Tuning a nanobody against a carbohydrate-binding module

The target is a putative carbohydrate-binding module from an Actinoplanes xinjiangensis protein annotated with glycosyl hydrolase family 98. Its site is mostly beta strand, with hydrophobic side chains set among polar and charged ones.

Target sequence: MDLEPVAGAALIRVTAASVFDLPCATNTDRDRERAVRFAVPRGYGGFRSRVVSSGIRDIARLDVRGDNKTLTSVPFTPGQSEVDVSTAVAGHAVLELRITCARPGGAVTFFNAALTR

Starting nanobody: QVQLVESGGGSVQPGESLRLSCQASGRLSEFPIVAWYRQAPGKQRELVARILTGGTPLYGDSAWGRFTISRDNTRNTVYLQMTSLNVEDTAVYYCNGIRYDPSNPFGLAHYWGRGTQVTVSS

Predicted structure:
Amino acid sequence: MDLEPVAGAALIRVTAASVFDLPCATNTDRDRERAVRFAVPRGYGGFRSRVVSSGIRDIARLDVRGDNKTLTSVPFTPGQSEVDVSTAVAGHAVLELRITCARPGGAVTFFNAALTR
Amino acid sequence: QVQLVESGGGSVQPGESLRLSCQASGRLSEFPIVAWYRQAPGKQRELVARILTGGTPLYGDSAWGRFTISRDNTRNTVYLQMTSLNVEDTAVYYCNGIRYDPSNPFGLAHYWGRGTQVTVSS
């Protein structure tokens, strides 16, 4: 589940792809949580992404976590919304993006997710 | 000046299939998300399906087990394969594409096609 930052820029994208999902689940009540984790290289103290929700059926919460501690929480409700997520992550070795959902269905999608200096 | 053009709509009987196409006039790879929405008369527009650049699909409730979205970058086209159609599927189907806004690094630009009519009647 670990992704490597894109090297050589003033910021590092958290994935080579410009866009990725955290889904609320496929079709079961037992599958309401998804997470991805990233190593945070030294010298990077911020995380940023545009985040779009699609198909969320009830309340969902995106947590940006550092070393198992929640740093930022962002709620999503049914319907499409777009949010800028910006989180200070300095001093943490592992960044985790975790979605927790009241009902299965839908996803949040990250655009240009990046670690910043 | 990228355009999205839908095709493949028409009239069919319940139980039949249709395949909708959404063709980008530029490069489809510039659209990290392409989606199909539909709007029936008197109803709000609803998500049918969307697909990411990498091919990851997401389906709305209306598609439940009957529709498949796919992406062909060599043809600059996103498809919606619809099977087991019923009268409730009658709607105008719209292609929606989302790109990064080149003037705003955190903004997104939305592009909509003009829609294609699907009619299911016995």

All structures and binding effects here came from computation rather than measurement. Residues are numbered sequentially along each chain, without an antibody numbering scheme, and belong to the nanobody unless marked as the target's.

Initially, CDR1 and CDR3 gathered around target F111, while R50 in CDR2 and D61 in the framework formed salt bridges with target D21 and R57, respectively. Each mutant was built on the working design, the best so far, and compared with it.

L58V with Y100W was predicted to diminish binding sharply. L58 in CDR2 had rested on target S54 and G106. Y100 in CDR3 had hydrogen-bonded to the backbone of target S18 and lain against target F111 and N112. No reliable pose emerged, so neither mutation could be singled out.

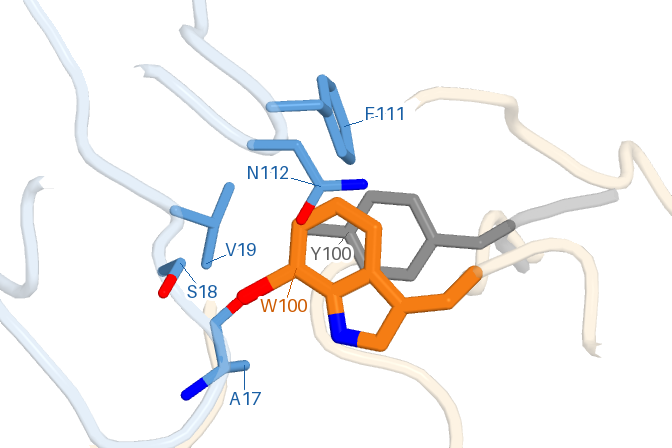
Y100W near target S18, F111 and N112, with the old side chain gray, the new one orange and the target's residues blue. Only one of the repeated predictions is pictured each time, with dashes for its possible hydrogen bonds; the text follows the consensus of the predictions, so the two can differ.

R50E with Y100Q ranked far lower, also without a trustworthy pose. Putting glutamate opposite target D21 would plausibly turn a salt bridge into repulsion, though the glutamine may have contributed.

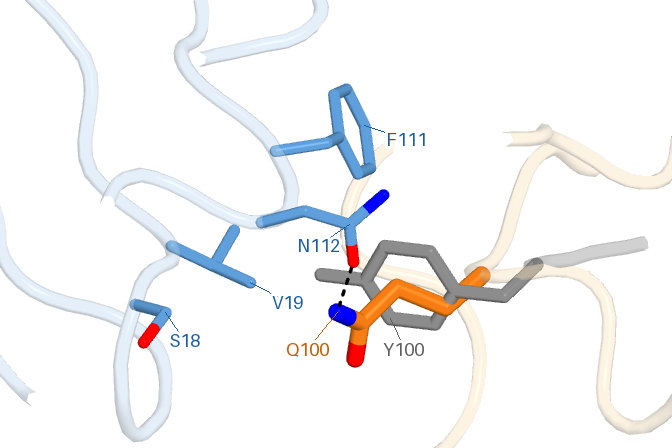
Y100Q near target S18, F111 and N112.

L52I, in CDR2, was predicted to boost binding and entered the working design. Leucine had only grazed target D21 and T109, whereas isoleucine packed against target F20 and D21. R50 also gained a hydrogen bond to target T109, and T53 settled against target A17. Branching closer to the backbone apparently suited this surface.

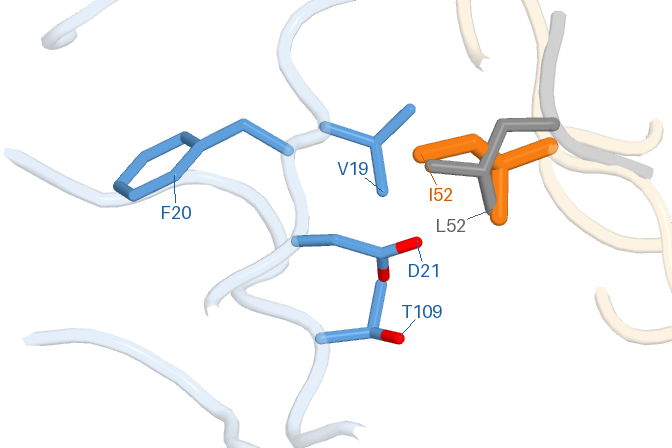
L52I beside target V19, F20, D21 and T109.

L58Q was expected to reduce affinity greatly. Glutamine traded the packing on target S54 and G106 for a hydrogen bond to target D21. L47 reached target G55, but T53 lost target A17 and F106 lost target R48. The polar contact seemed a poor substitute for leucine's fit.

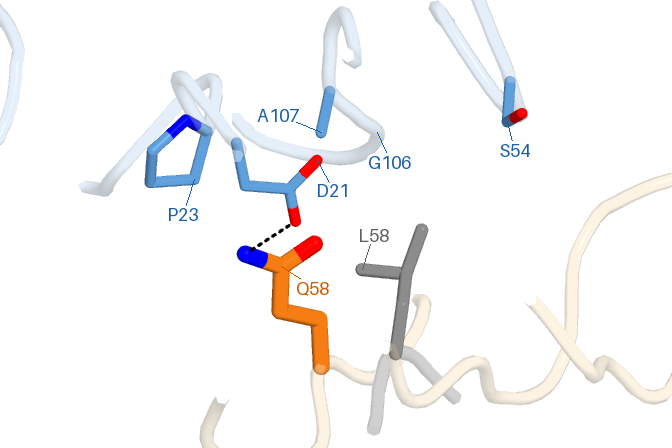
L58Q with target D21, S54 and G106.

For P32W with T53Y, predicted binding was much weaker. P32 in CDR1 had packed on target V19 and F111, and T53 on target A17. Two bulky rings may have crowded this edge, but there was no dependable pose to check.

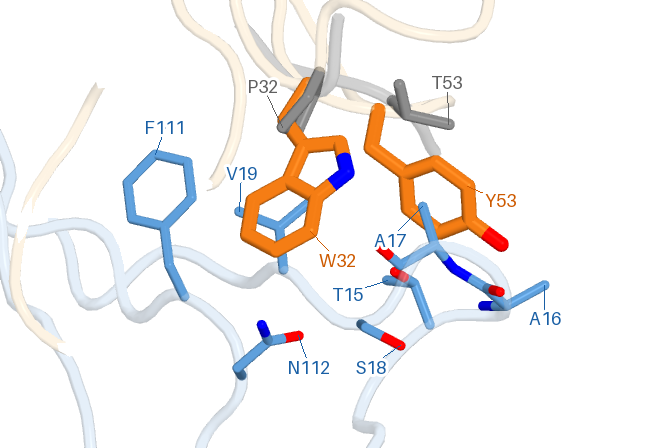
P32W and T53Y laid onto the earlier design's pose, near target A17, V19 and F111.

Y100F with F106Y ranked lower. Phenylalanine at 100 packed against target A17, S18, F111 and N112 but could not make the hydrogen bond to the target backbone. Tyrosine at 106 kept the contact with target R48. The cost could have come from either the removed hydroxyl or the added one.

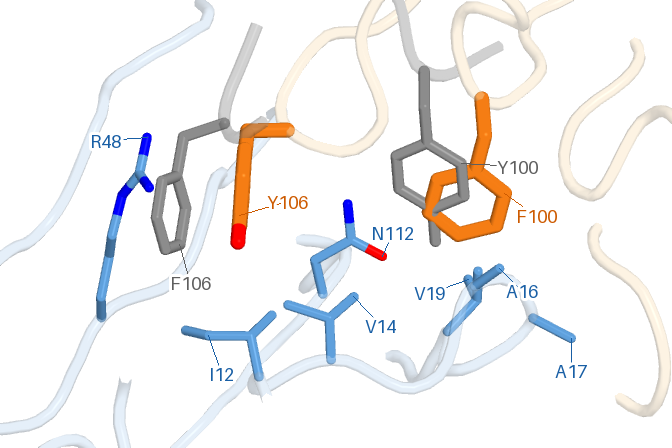
Y100F and F106Y with target A17, R48 and N112.

G54N with Y100G was expected to be a weaker binder. G54 in CDR2 had brushed target T15, while asparagine found no lasting contact. Glycine at 100 lost the hydrogen bond and only skimmed target F111. I33 also left target F111 and T53 left target A17, suggesting that the loosening had spread.

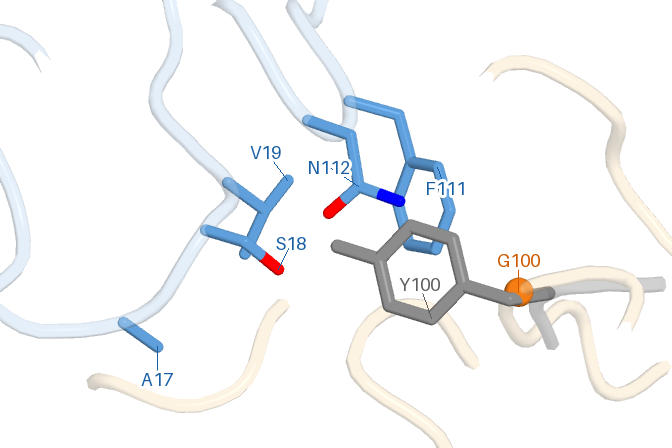
Y100G near target S18, F111 and N112.

R50S with L108K ranked far lower. R50's bonds to target D21 and T109 vanished, along with the packing of L108, in CDR3, on target R50 and F111. The nanobody adopted a different pose, with serine barely reaching target A7 and R37 and lysine lying on target A39. Losing a salt bridge while bringing positive charge toward a target arginine may have made the original site unfavorable.

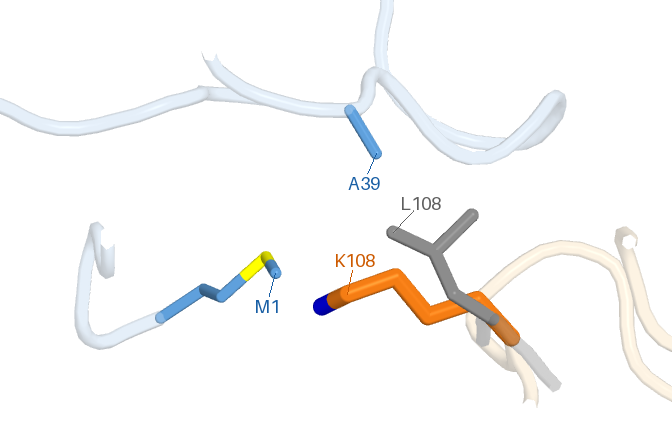
L108K near target M1 and A39, with the old binder laid onto the new pose.

I52S with H110Y was predicted to diminish binding substantially. Serine gave up isoleucine's hold on target F20 and D21. Tyrosine at 110 in CDR3 kept histidine's hydrogen bond to target E82 and added packing there, and the F106 backbone bonded to target N112. The emptied space at 52 was the likelier cause, though it was not tested alone.

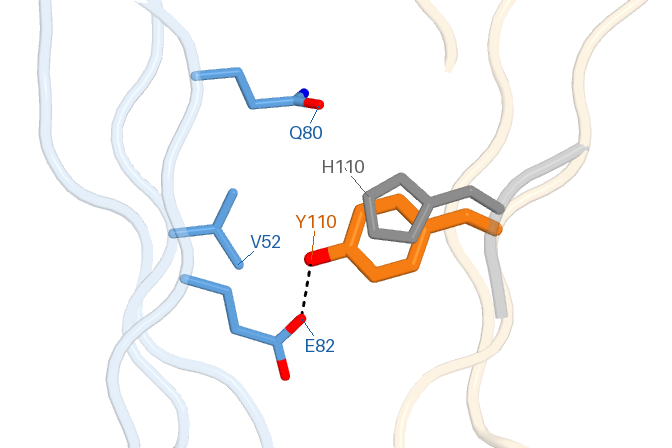
H110Y beside target V52, Q80 and E82.

With I52Q and L108A, predicted binding was far weaker, and no credible pose formed. Together they removed hydrophobic side chains from target F20 and D21 in one place and target R50 and F111 in another, perhaps leaving too little to seat the nanobody.

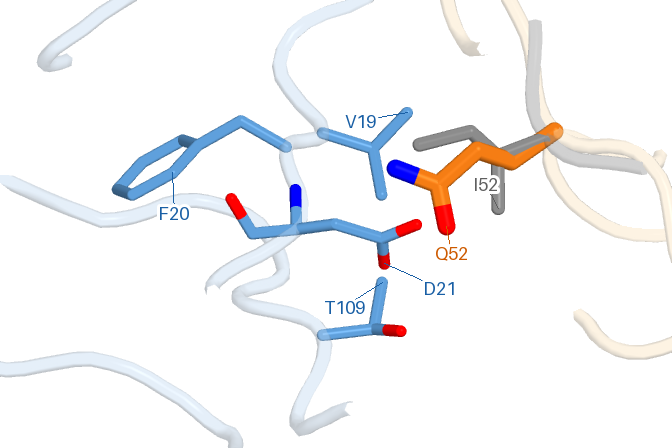
I52Q laid onto the earlier design's pose, near target F20, D21 and T109.

Y100P left predicted binding about the same and was not kept. Proline lost the hydrogen bond to target S18 and only lightly met target F111 and N112, while I52 gained packing on target V19. Tyrosine was thus replaceable, perhaps because proline's rigidity offset the missing contacts. The earlier losses could not simply be blamed on removing it.

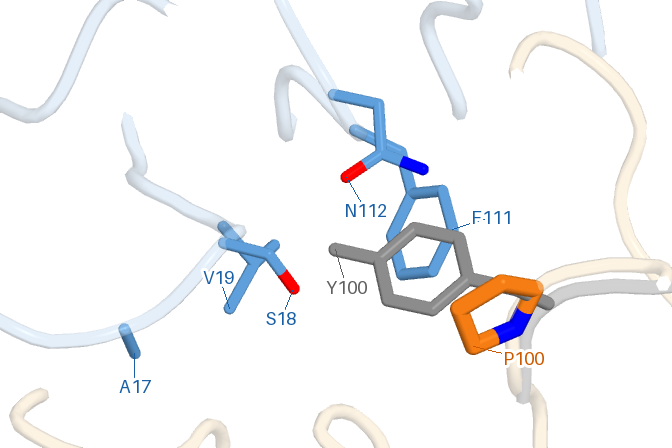
Y100P near target S18, V19, F111 and N112.

P32L with G54S ranked much lower. Leucine preserved proline's packing on target V19 and F111, serine lost glycine's faint touch on target T15, and T53 left target A17. Y100 gained a hydrogen bond to target N112. These modest shifts did little to explain so large a drop.

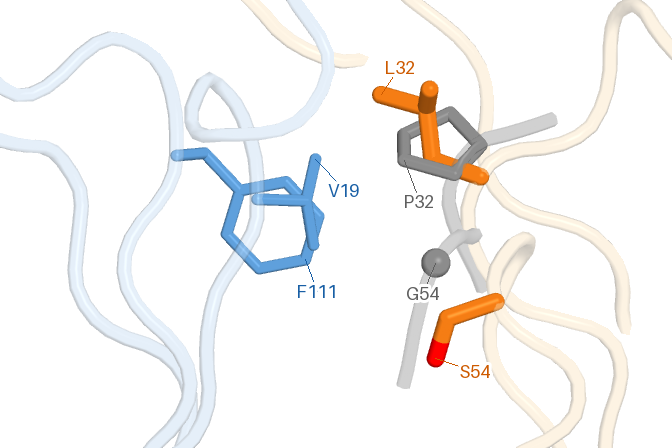
P32L and G54S, with target V19 and F111.

P32S with H110N was expected to enhance affinity, and both joined the working design. Serine kept contact with target F111 but not target V19, which I52 picked up. Asparagine at 110 hydrogen-bonded to target Q80 instead of E82, and N96 bonded to the same glutamine. L47 gained target G55 as L58 lost target S54. Amides both donate and accept hydrogen bonds, so the new cluster may have helped, though the mutations were not separated.

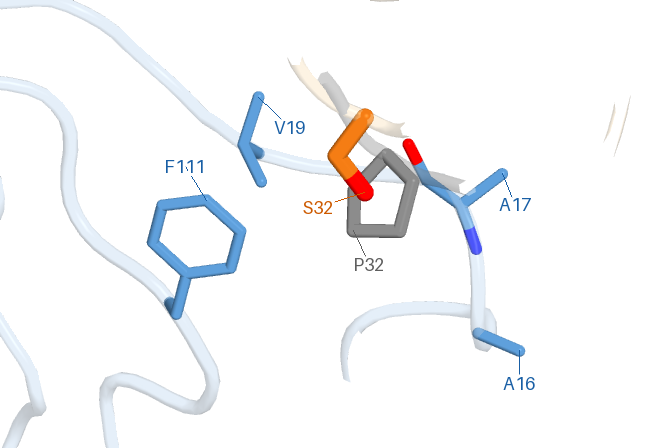
P32S near target V19 and F111.

I52V with Y100F was predicted to be a far weaker binder and gave no convincing pose. Valine shortened the side chain touching target V19 and D21, while phenylalanine removed the hydroxyl from a residue then hydrogen-bonded to target S18 and N112. Both changes were small, and their effects could not be disentangled.

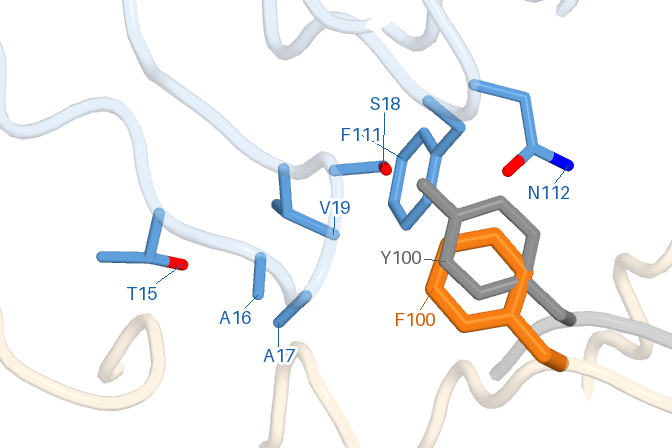
Y100F near target S18, F111 and N112.

I33Y with Y100P ranked higher and became the working design. Isoleucine in CDR1 had packed on target T109 and F111. Tyrosine retained target F111 and added hydrogen bonds to target S54 and Q80, while proline shed the old bonds at 100 and just grazed target N112. S32 left target F111, but I52, I98 and F106 gained packing on target T109, V52 and A114, respectively. Y100P's earlier neutrality pointed toward Y33 as the source of the gain, although that test used a different background.

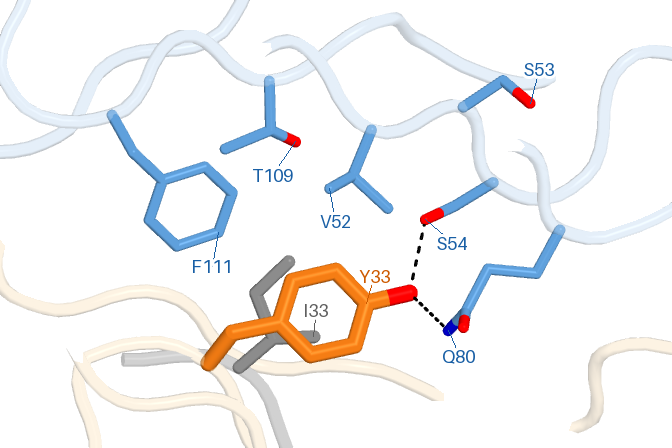
I33Y among target S54, Q80, T109 and F111.

S32L with P105Y made no appreciable difference to predicted binding and was set aside. Leucine extended serine's contact with target V19 to target S18 and F111. Tyrosine in CDR3 kept proline's packing on target L11 and backbone bond to target N112, adding packing on target V6 and N112 and a hydrogen bond to target R13. The extra contacts brought no clear benefit.

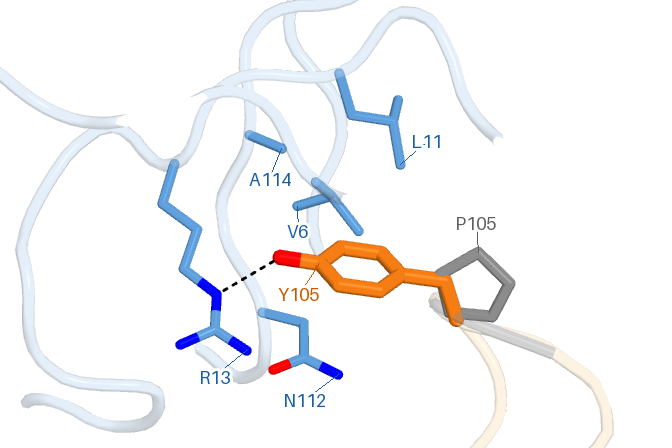
P105Y beside target V6, L11, R13 and N112.

Y33S was expected to reduce affinity steeply, and no reliable pose remained. Serine has a hydroxyl too, but is probably too short to cover target F111 and reach target S54 and Q80. Since isoleucine had also supported a pose, bulk seemed important here.

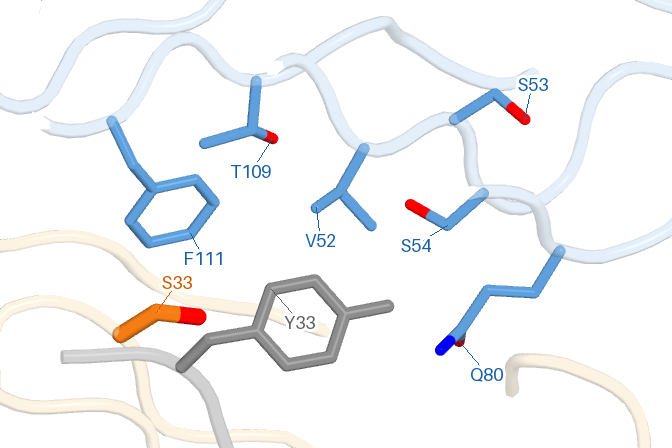
Y33S near target S54, Q80 and F111.

The best design overall carried P32S, I33Y, L52I, Y100P and H110N. It ranked far higher than the starting nanobody, with a confidently predicted interface.

Final nanobody: QVQLVESGGGSVQPGESLRLSCQASGRLSEFSYVAWYRQAPGKQRELVARIITGGTPLYGDSAWGRFTISRDNTRNTVYLQMTSLNVEDTAVYYCNGIRPDPSNPFGLANYWGRGTQVTVSS

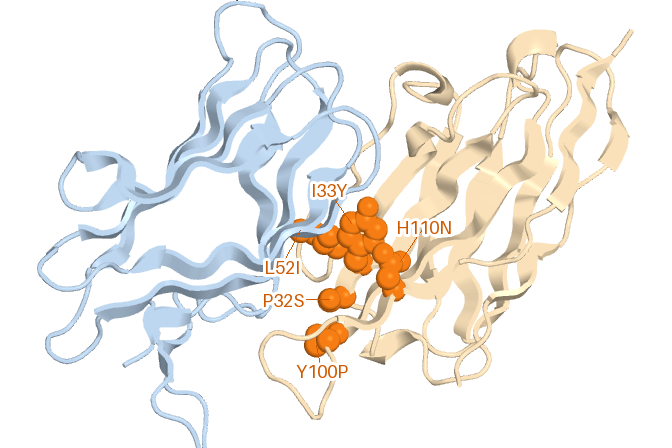
The final complex, with the target pale blue, the nanobody pale orange and side chains that differ from the start as orange spheres.

For this target, the predictions favor covering F111 with large side chains, here Y33, I98 and L108. Tyrosine suits 33, apparently because it also reaches target S54 and Q80, and that glutamine takes further hydrogen bonds from Y37, N96 and N110. They favor isoleucine at 52 against target V19 through D21, leucine at 58 against target S54 and G106, and retaining the salt bridges from R50 to target D21 and D61 to target R57. F106 extends the interface over target L11, R48 and A114, while position 100 can be proline and make little contact.

The clearest things to avoid are serine at 33 and glutamine at 58. Paired mutations also caution against smaller or polar residues at 52, replacing R50 or L108, and adding a side chain at G54. Above all, the predictions favor preserving snug packing over simply adding contacts.